Engineer: Which surface of the target does the binder cover?

Analyst: The target is a bacterial molybdopterin oxidoreductase, possibly just one domain of it, and the surface comprises a helix, a strand and loops toward its C-terminal end. Every structure and binding outcome here is predicted from modeled complexes, not measured.

Engineer: The target sequence is: MKKVTEYICIQCPMGCPLQLTHEAKEIIEIEGYTCNRGAKYARQEFTDPRRSLSTTISIEGALWGRLPVKVTQPLPKNRVIEAAKVIHSLKVKSPVKRGQVLIKNILGDEGSDVVACRSM

The starting nanobody is: QVKLEESGGGSVQAGGSLRLSCAASGHLDGVIFMGWFRQVPGKEREGVARITVSFGFTWYADSVRDRFTISQDNAKNTVYLQMNSLKLEDTAIYYCTLDKLGTYYYDDDLEVWGQGTQVTVSS

Backbone model:
Amino acid sequence: MKKVTEYICIQCPMGCPLQLTHEAKEIIEIEGYTCNRGAKYARQEFTDPRRSLSTTISIEGALWGRLPVKVTQPLPKNRVIEAAKVIHSLKVKSPVKRGQVLIKNILGDEGSDVVACRSM
Amino acid sequence: QVKLEESGGGSVQAGGSLRLSCAASGHLDGVIFMGWFRQVPGKEREGVARITVSFGFTWYADSVRDRFTISQDNAKNTVYLQMNSLKLEDTAIYYCTLDKLGTYYYDDDLEVWGQGTQVTVSS
């Protein structure tokens, strides 16, 4: 059964409305783009959507109780909340250095590390 | 130091089942993940299954999805790998792994590996 999924292209200020027609995971057609970047964006977003993650982690022994952290690579969209829950469940001890790896490979085989965004 | 002790390996015919166990001991503060990798001699290690010890979130390699199940017993600091419907290609050395939260004061390895246990599947 064919389904149509809609995206708004973010590759330029035009914001082209995109329609991707598919059966299950098979792409049949992509419409609404004005340049090749829109088609590529829709294909990427459909097949392997990814998101950046920056959040905070609990820290002991510093003036503040939360340390800003980020993941070094974008994560699969459907696993971002899982990664955030893991980060929020943990507590590090001060001091930490900016760039210090706090969690290696948060999602297993992605090479994505959680690092401190500041020294505390 | 953290120590990992694997058990439950051995030989089994194709289609059979085995259950691996991995008990963690020592300084377990900051443990985030436990899991399994495997290695066929002459090839690189590959991830098999992994569990987030606080939440129980699981991950599986596509080659073992629906056949293998990872679980944990938090009271015993132990994870298990139930391997069903075993195939010849599952023959490998299986390593238990444990990943810890990085800290400045405890500059231990963030990733700890067991000694490995042989699993052999025959036809």

Numbering is sequential along each chain, with no antibody scheme. Substitutions are always in the nanobody, and each trial is compared with the template, the best design so far. Do serine in place of Gly102 and isoleucine in place of Thr103 make a stronger or weaker binder?

Analyst: Neither; the prediction is about on par. The starting design has no reliable pose. In the variant, these CDR3 residues reach the target, serine hydrogen-bonding to its Val101 backbone and isoleucine resting on its Val92, but neither is kept.

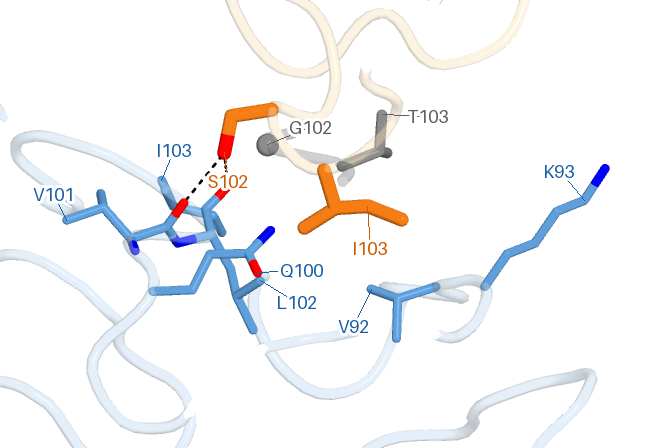
Ser102 and Ile103 near target Val92 and Val101, with old side chains gray, new ones orange and target residues blue. Dashes in these pictures mark polar contacts in a single prediction; the discussion ignores those that don't recur across predictions.

Engineer: Does proline in place of Thr103 improve recognition?

Analyst: No, predicted recognition worsens. Proline may restrict CDR3 unhelpfully, but neither design docks convincingly enough to tell.

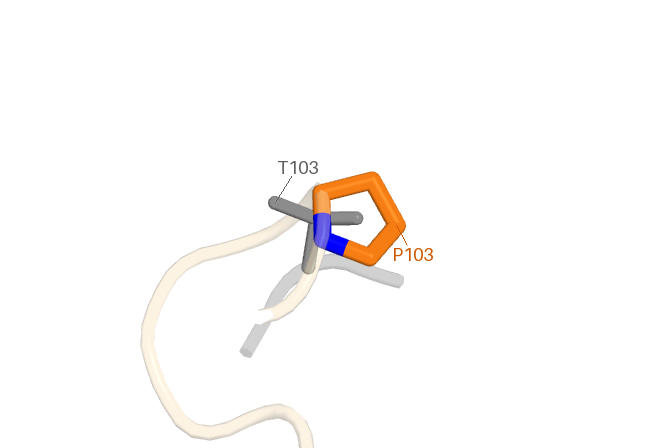
Proline at 103 in an overlay, with no target residue close enough to draw.

Engineer: What does histidine in place of Arg50 do to binding?

Analyst: It weakens predicted binding. This CDR2 side chain becomes shorter and mostly uncharged, though without a settled pose I cannot name a lost contact.

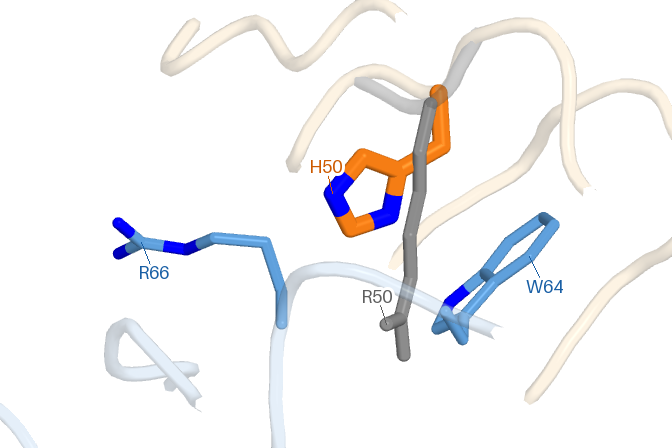
Histidine at 50 in an overlay, with target Trp64 and Arg66.

Engineer: What is the expected effect of leucine in place of Thr52 with isoleucine in place of Leu101?

Analyst: They are expected to diminish binding. CDR2 gains hydrophobic bulk and CDR3 a branch near the backbone, but the pose stays uncertain and the cause unclear.

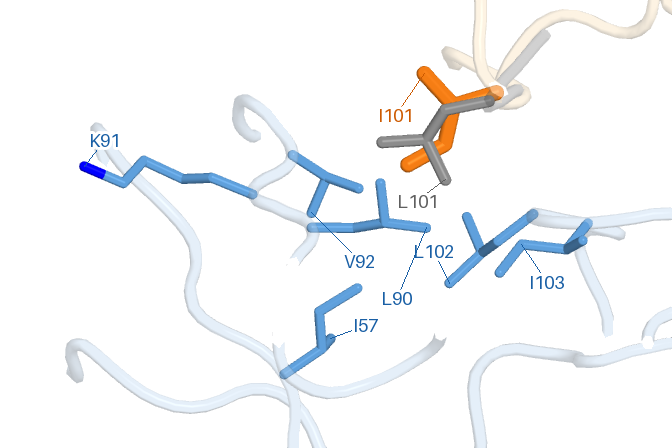
Isoleucine at 101 near target Leu90, Val92 and Leu102.

Engineer: Tell me whether glutamate in place of Phe33 with phenylalanine in place of Tyr105 gains or loses affinity.

Analyst: The pair loses predicted affinity. CDR1 trades a ring for a charge and CDR3 loses a hydroxyl. No dependable contacts show which matters.

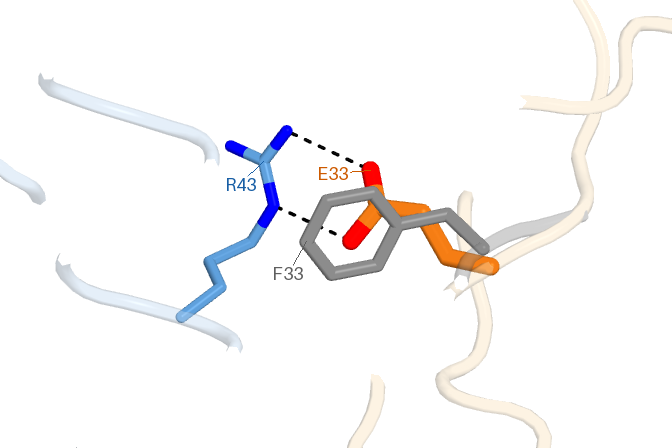
Glutamate at 33 in an overlay, with target Arg43.

Engineer: Are asparagine in place of Phe57 and isoleucine in place of Leu101 predicted to strengthen or weaken binding?

Analyst: To weaken it, again with no clear pose. Both trials containing Ile101 fare worse, but neither isolates it.

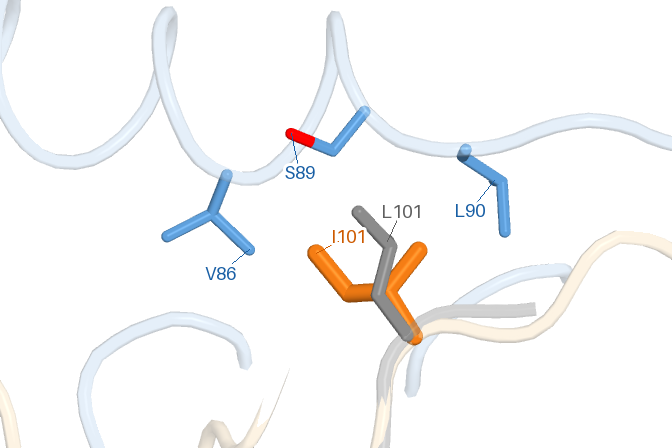
Isoleucine at 101 in an overlay, with target Val86, Ser89 and Leu90.

Engineer: Do asparagine in place of Gly30 and lysine in place of Ser54 give a stronger or weaker binder?

Analyst: A far stronger one in the prediction, and it becomes the template. A well-defined pose emerges, with Lys54 in CDR2 lying against Ser89 of the target helix. Asn30 in CDR1 makes no lasting target contact, though it might shape its loop, so the credit belongs to the pair.

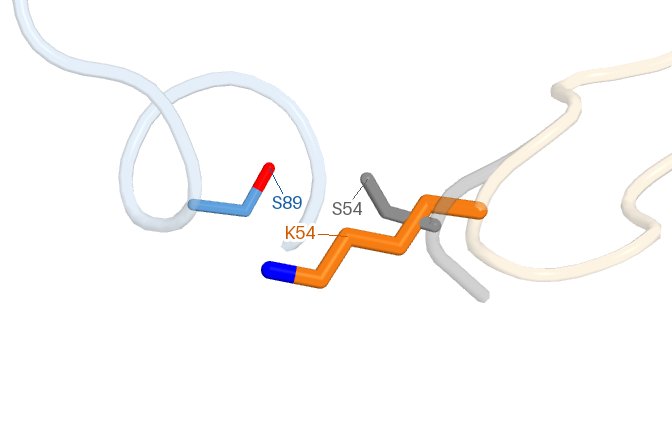
Lysine at 54 beside target Ser89.

Engineer: Does glycine in place of Arg50 with isoleucine in place of Leu110 improve recognition?

Analyst: No, predicted recognition worsens sharply, and the pose becomes unreliable. Arg50 hydrogen-bonds to the backbone of target Asn105 and Ile106, which glycine has no side chain to reach. Leu110 in CDR3 only grazes target Val101 and Lys104, so I suspect the arginine's loss, without proof.

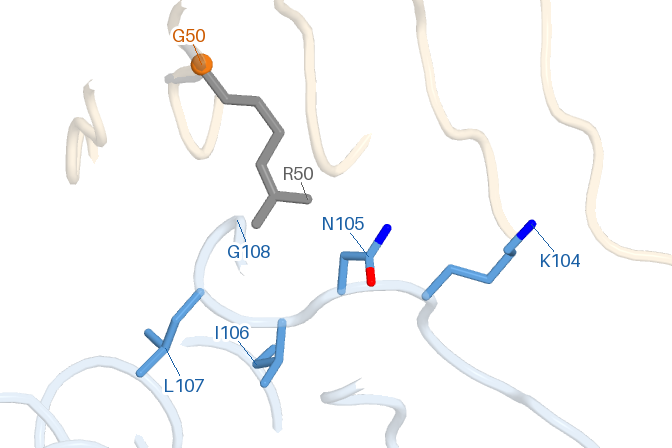
Glycine at 50 in an overlay, with the target loop from Lys104 to Gly108.

Engineer: What does tyrosine in place of Phe33 do?

Analyst: It greatly weakens predicted binding, leaving no trustworthy pose. Phe33 sits against target Ile103 and Ile106. Tyrosine adds only a hydroxyl, which suggests this hydrophobic spot lacks room or a partner for a polar group.

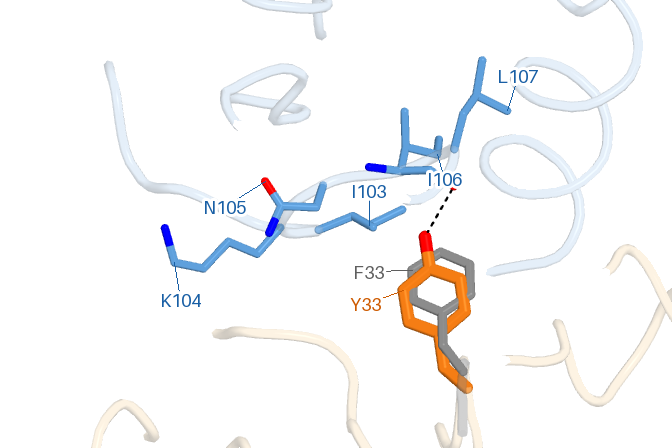
Tyrosine at 33 near target Ile103 and Ile106.

Engineer: What should I expect from asparagine in place of Phe57 alone?

Analyst: Expect much diminished binding. The ring lies along the target helix, on Glu82, Lys85 and Val86. A small amide probably cannot cover that surface, and the docking becomes uncertain.

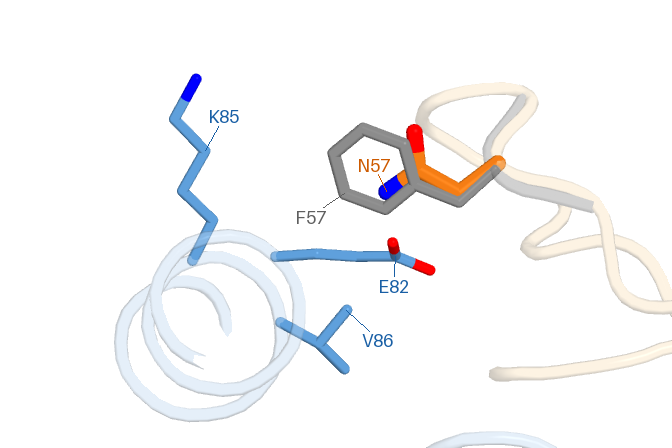
Asparagine at 57 in an overlay, with target Glu82, Lys85 and Val86.

Engineer: Does tyrosine in place of Ile32 with asparagine in place of Lys54 gain or lose affinity?

Analyst: It loses much predicted affinity, along with the defined pose. Ile32 in CDR1 nestles against target Leu90 and Ile103, where tyrosine may be too bulky. Asparagine may also fall short of lysine's contact with target Ser89. Either could be responsible.

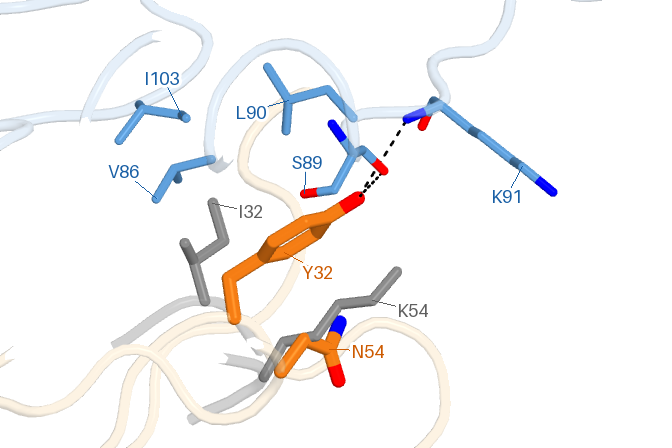
Tyrosine at 32 and asparagine at 54 near target Ser89, Leu90 and Ile103.

Engineer: Is isoleucine in place of Phe57 predicted to strengthen or weaken binding?

Analyst: To weaken it greatly, with no firm pose remaining. Isoleucine is hydrophobic too, so the ring's flat shape may matter against the target helix.

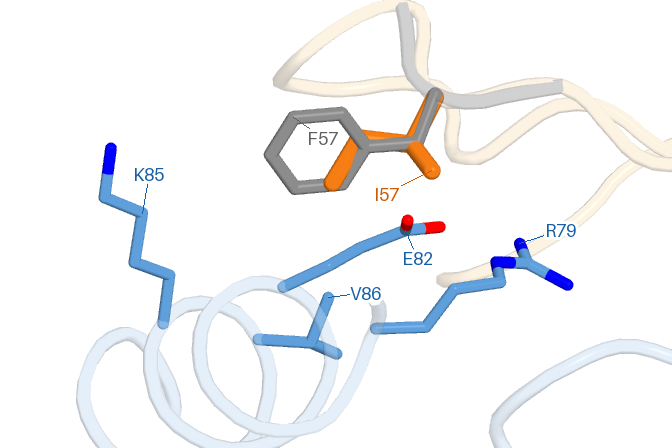
Isoleucine at 57 in an overlay, with target Arg79, Glu82, Lys85 and Val86.

Engineer: Is the variant with aspartate in place of Phe55 stronger or weaker?

Analyst: It is predicted to be far weaker, and no longer docks reliably. Phe55 in CDR2 covers target Lys85, Val86 and Ser89. Aspartate could in principle pair with that lysine, but losing the ring and placing a charge beside valine probably cost more.

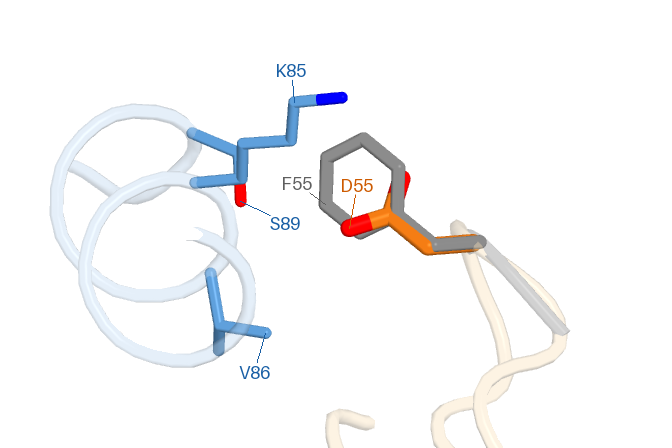
Aspartate at 55 in an overlay, with target Lys85, Val86 and Ser89.

Engineer: Does leucine in place of Phe57 improve recognition?

Analyst: No, modeled recognition is far worse and the pose is unsettled. Leucine branches differently from isoleucine, yet seems no better at replacing the ring on the target helix.

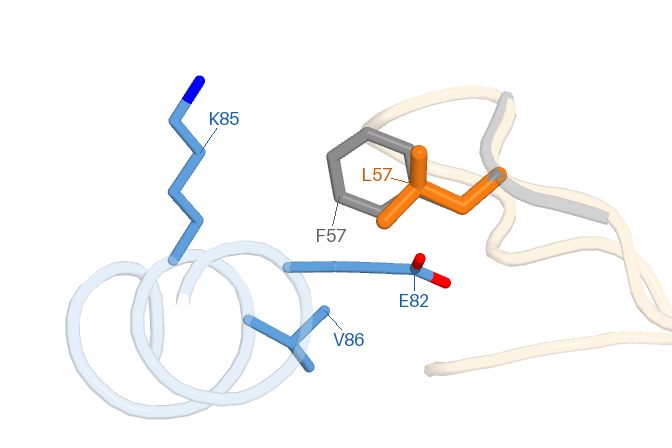
Leucine at 57 in an overlay, with target Glu82, Lys85 and Val86.

Engineer: What do threonine in place of Phe57 and arginine in place of Glu111 do?

Analyst: Nothing notable; predicted binding holds steady, and the template stays. Thr57 makes no stable target contact, and position 111 in CDR3 goes from brushing target Lys104 to brushing Asn105.

Other contacts shift: the nanobody's Phe33 picks up target Val86 as Phe55 loses it, Arg50 meets target Leu107, and Lys54 hydrogen-bonds to the target's Ser89 backbone. That rearrangement may compensate, so the ring at 57 is dispensable in at least this combination.

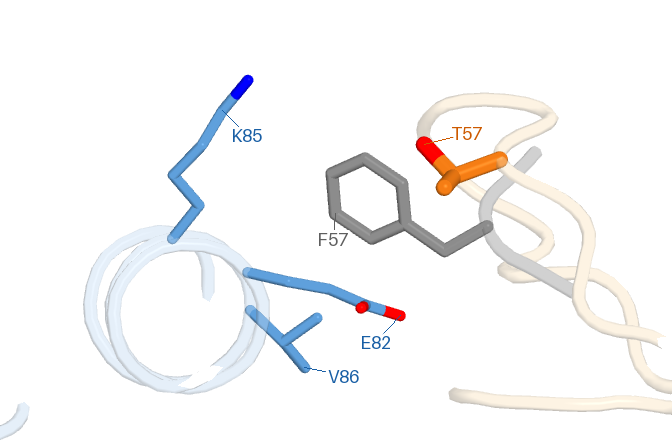
Threonine at 57 with target Glu82, Lys85 and Val86.

Engineer: What is the expected effect of alanine in place of Tyr104 with aspartate in place of Glu111?

Analyst: They are expected to enhance binding, and both enter the template. In CDR3, Tyr104 leans on target Pro95 and Lys97, whereas alanine touches Val96. Asp111 gives up the faint contact with target Lys104. Smaller side chains may let the loop settle better, but the contacts do not clearly explain the gain or assign it to either substitution.

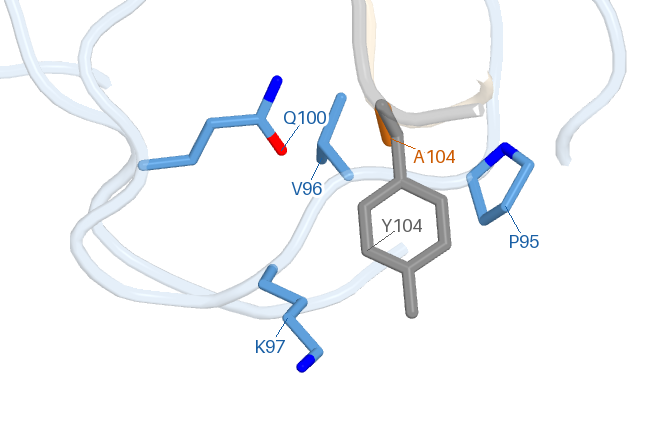
Alanine at 104 near target Pro95, Val96 and Lys97.

Engineer: Tell me whether glycine in place of Thr52 with valine in place of Phe57 gains or loses affinity.

Analyst: Predicted affinity falls steeply, and the pose is no longer dependable. Thr52 only skims target Val86, though glycine could loosen CDR2. Valine removes the ring from the target helix, which fits the losses from single substitutions there, but the effects cannot be separated.

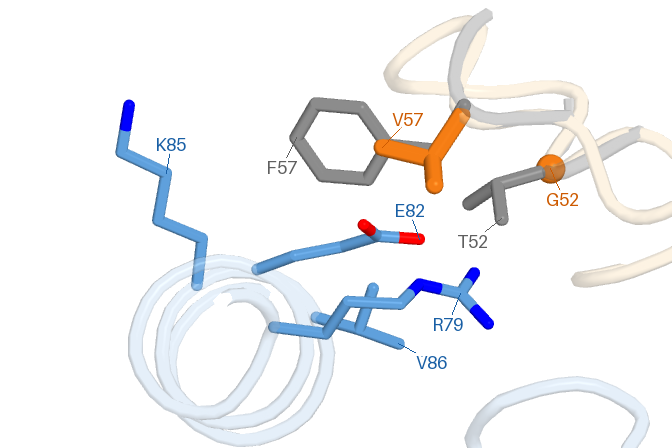
Glycine at 52 and valine at 57 in an overlay, with target Arg79, Glu82, Lys85 and Val86.

Engineer: Is arginine in place of Gly102 predicted to strengthen or weaken binding?

Analyst: To strengthen it, and it joins the template. Arginine keeps glycine's backbone hydrogen bond with target Leu102 and adds packing against target Val101, Leu102 and Lys104. Its long side chain apparently offers enough to offset the like charge of that lysine.

Meanwhile, the nanobody's Thr58 backbone gains a hydrogen bond to target Arg79. Its Thr103 trades a backbone hydrogen bond to target Gln100 for a bond to the target's Lys93 backbone.

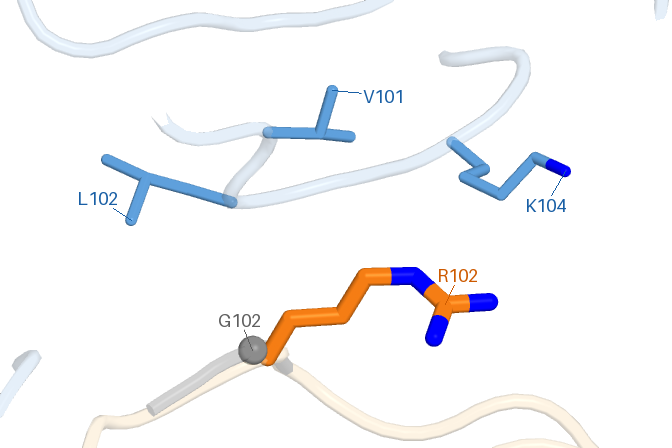
Arginine at 102 beside target Val101, Leu102 and Lys104.

Engineer: Which design is best overall?

Analyst: This latest template, carrying Asn30, Lys54, Arg102, Ala104 and Asp111. It has a confidently modeled interface and is predicted to bind far better than the start.

Its sequence is: QVKLEESGGGSVQAGGSLRLSCAASGHLDNVIFMGWFRQVPGKEREGVARITVKFGFTWYADSVRDRFTISQDNAKNTVYLQMNSLKLEDTAIYYCTLDKLRTAYYDDDLDVWGQGTQVTVSS

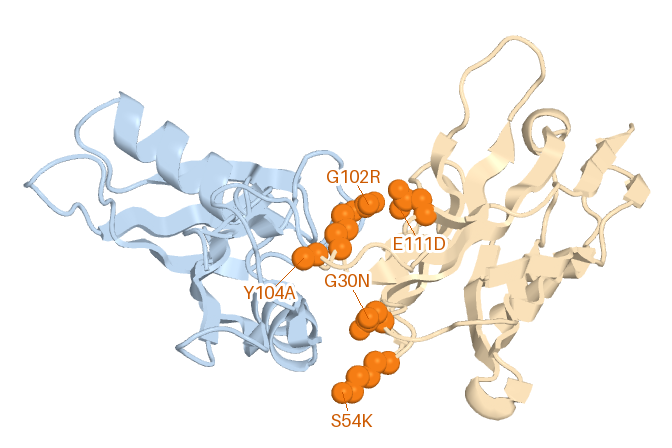
The final complex, with the target pale blue, the nanobody pale orange and side chains that differ from the start as orange spheres.

Engineer: What does this target want from a binder?

Analyst: The predictions favor hydrophobic packing flanked by hydrogen bonds to the target's backbone. Against the target helix, they favor the nanobody's Phe55 and Phe57, with Lys54, introduced alongside Asn30, reaching target Ser89. The nanobody's Ile32, Phe33 and Leu101 cover the target's Leu90, Val92, Leu102, Ile103 and Ile106, while its Trp59 meets target Leu107 and Gly108. Binder Arg50 and Thr103 bond to the target backbone, and position 102 benefits from arginine's reach. Smaller residues at 104 and 111 are favored as a pair.

The predictions disfavor a hydroxyl on the ring at 33, aspartate at 55 and shortening Arg50. They also disfavor removing the ring at 57, tolerated only when threonine there accompanies Arg111.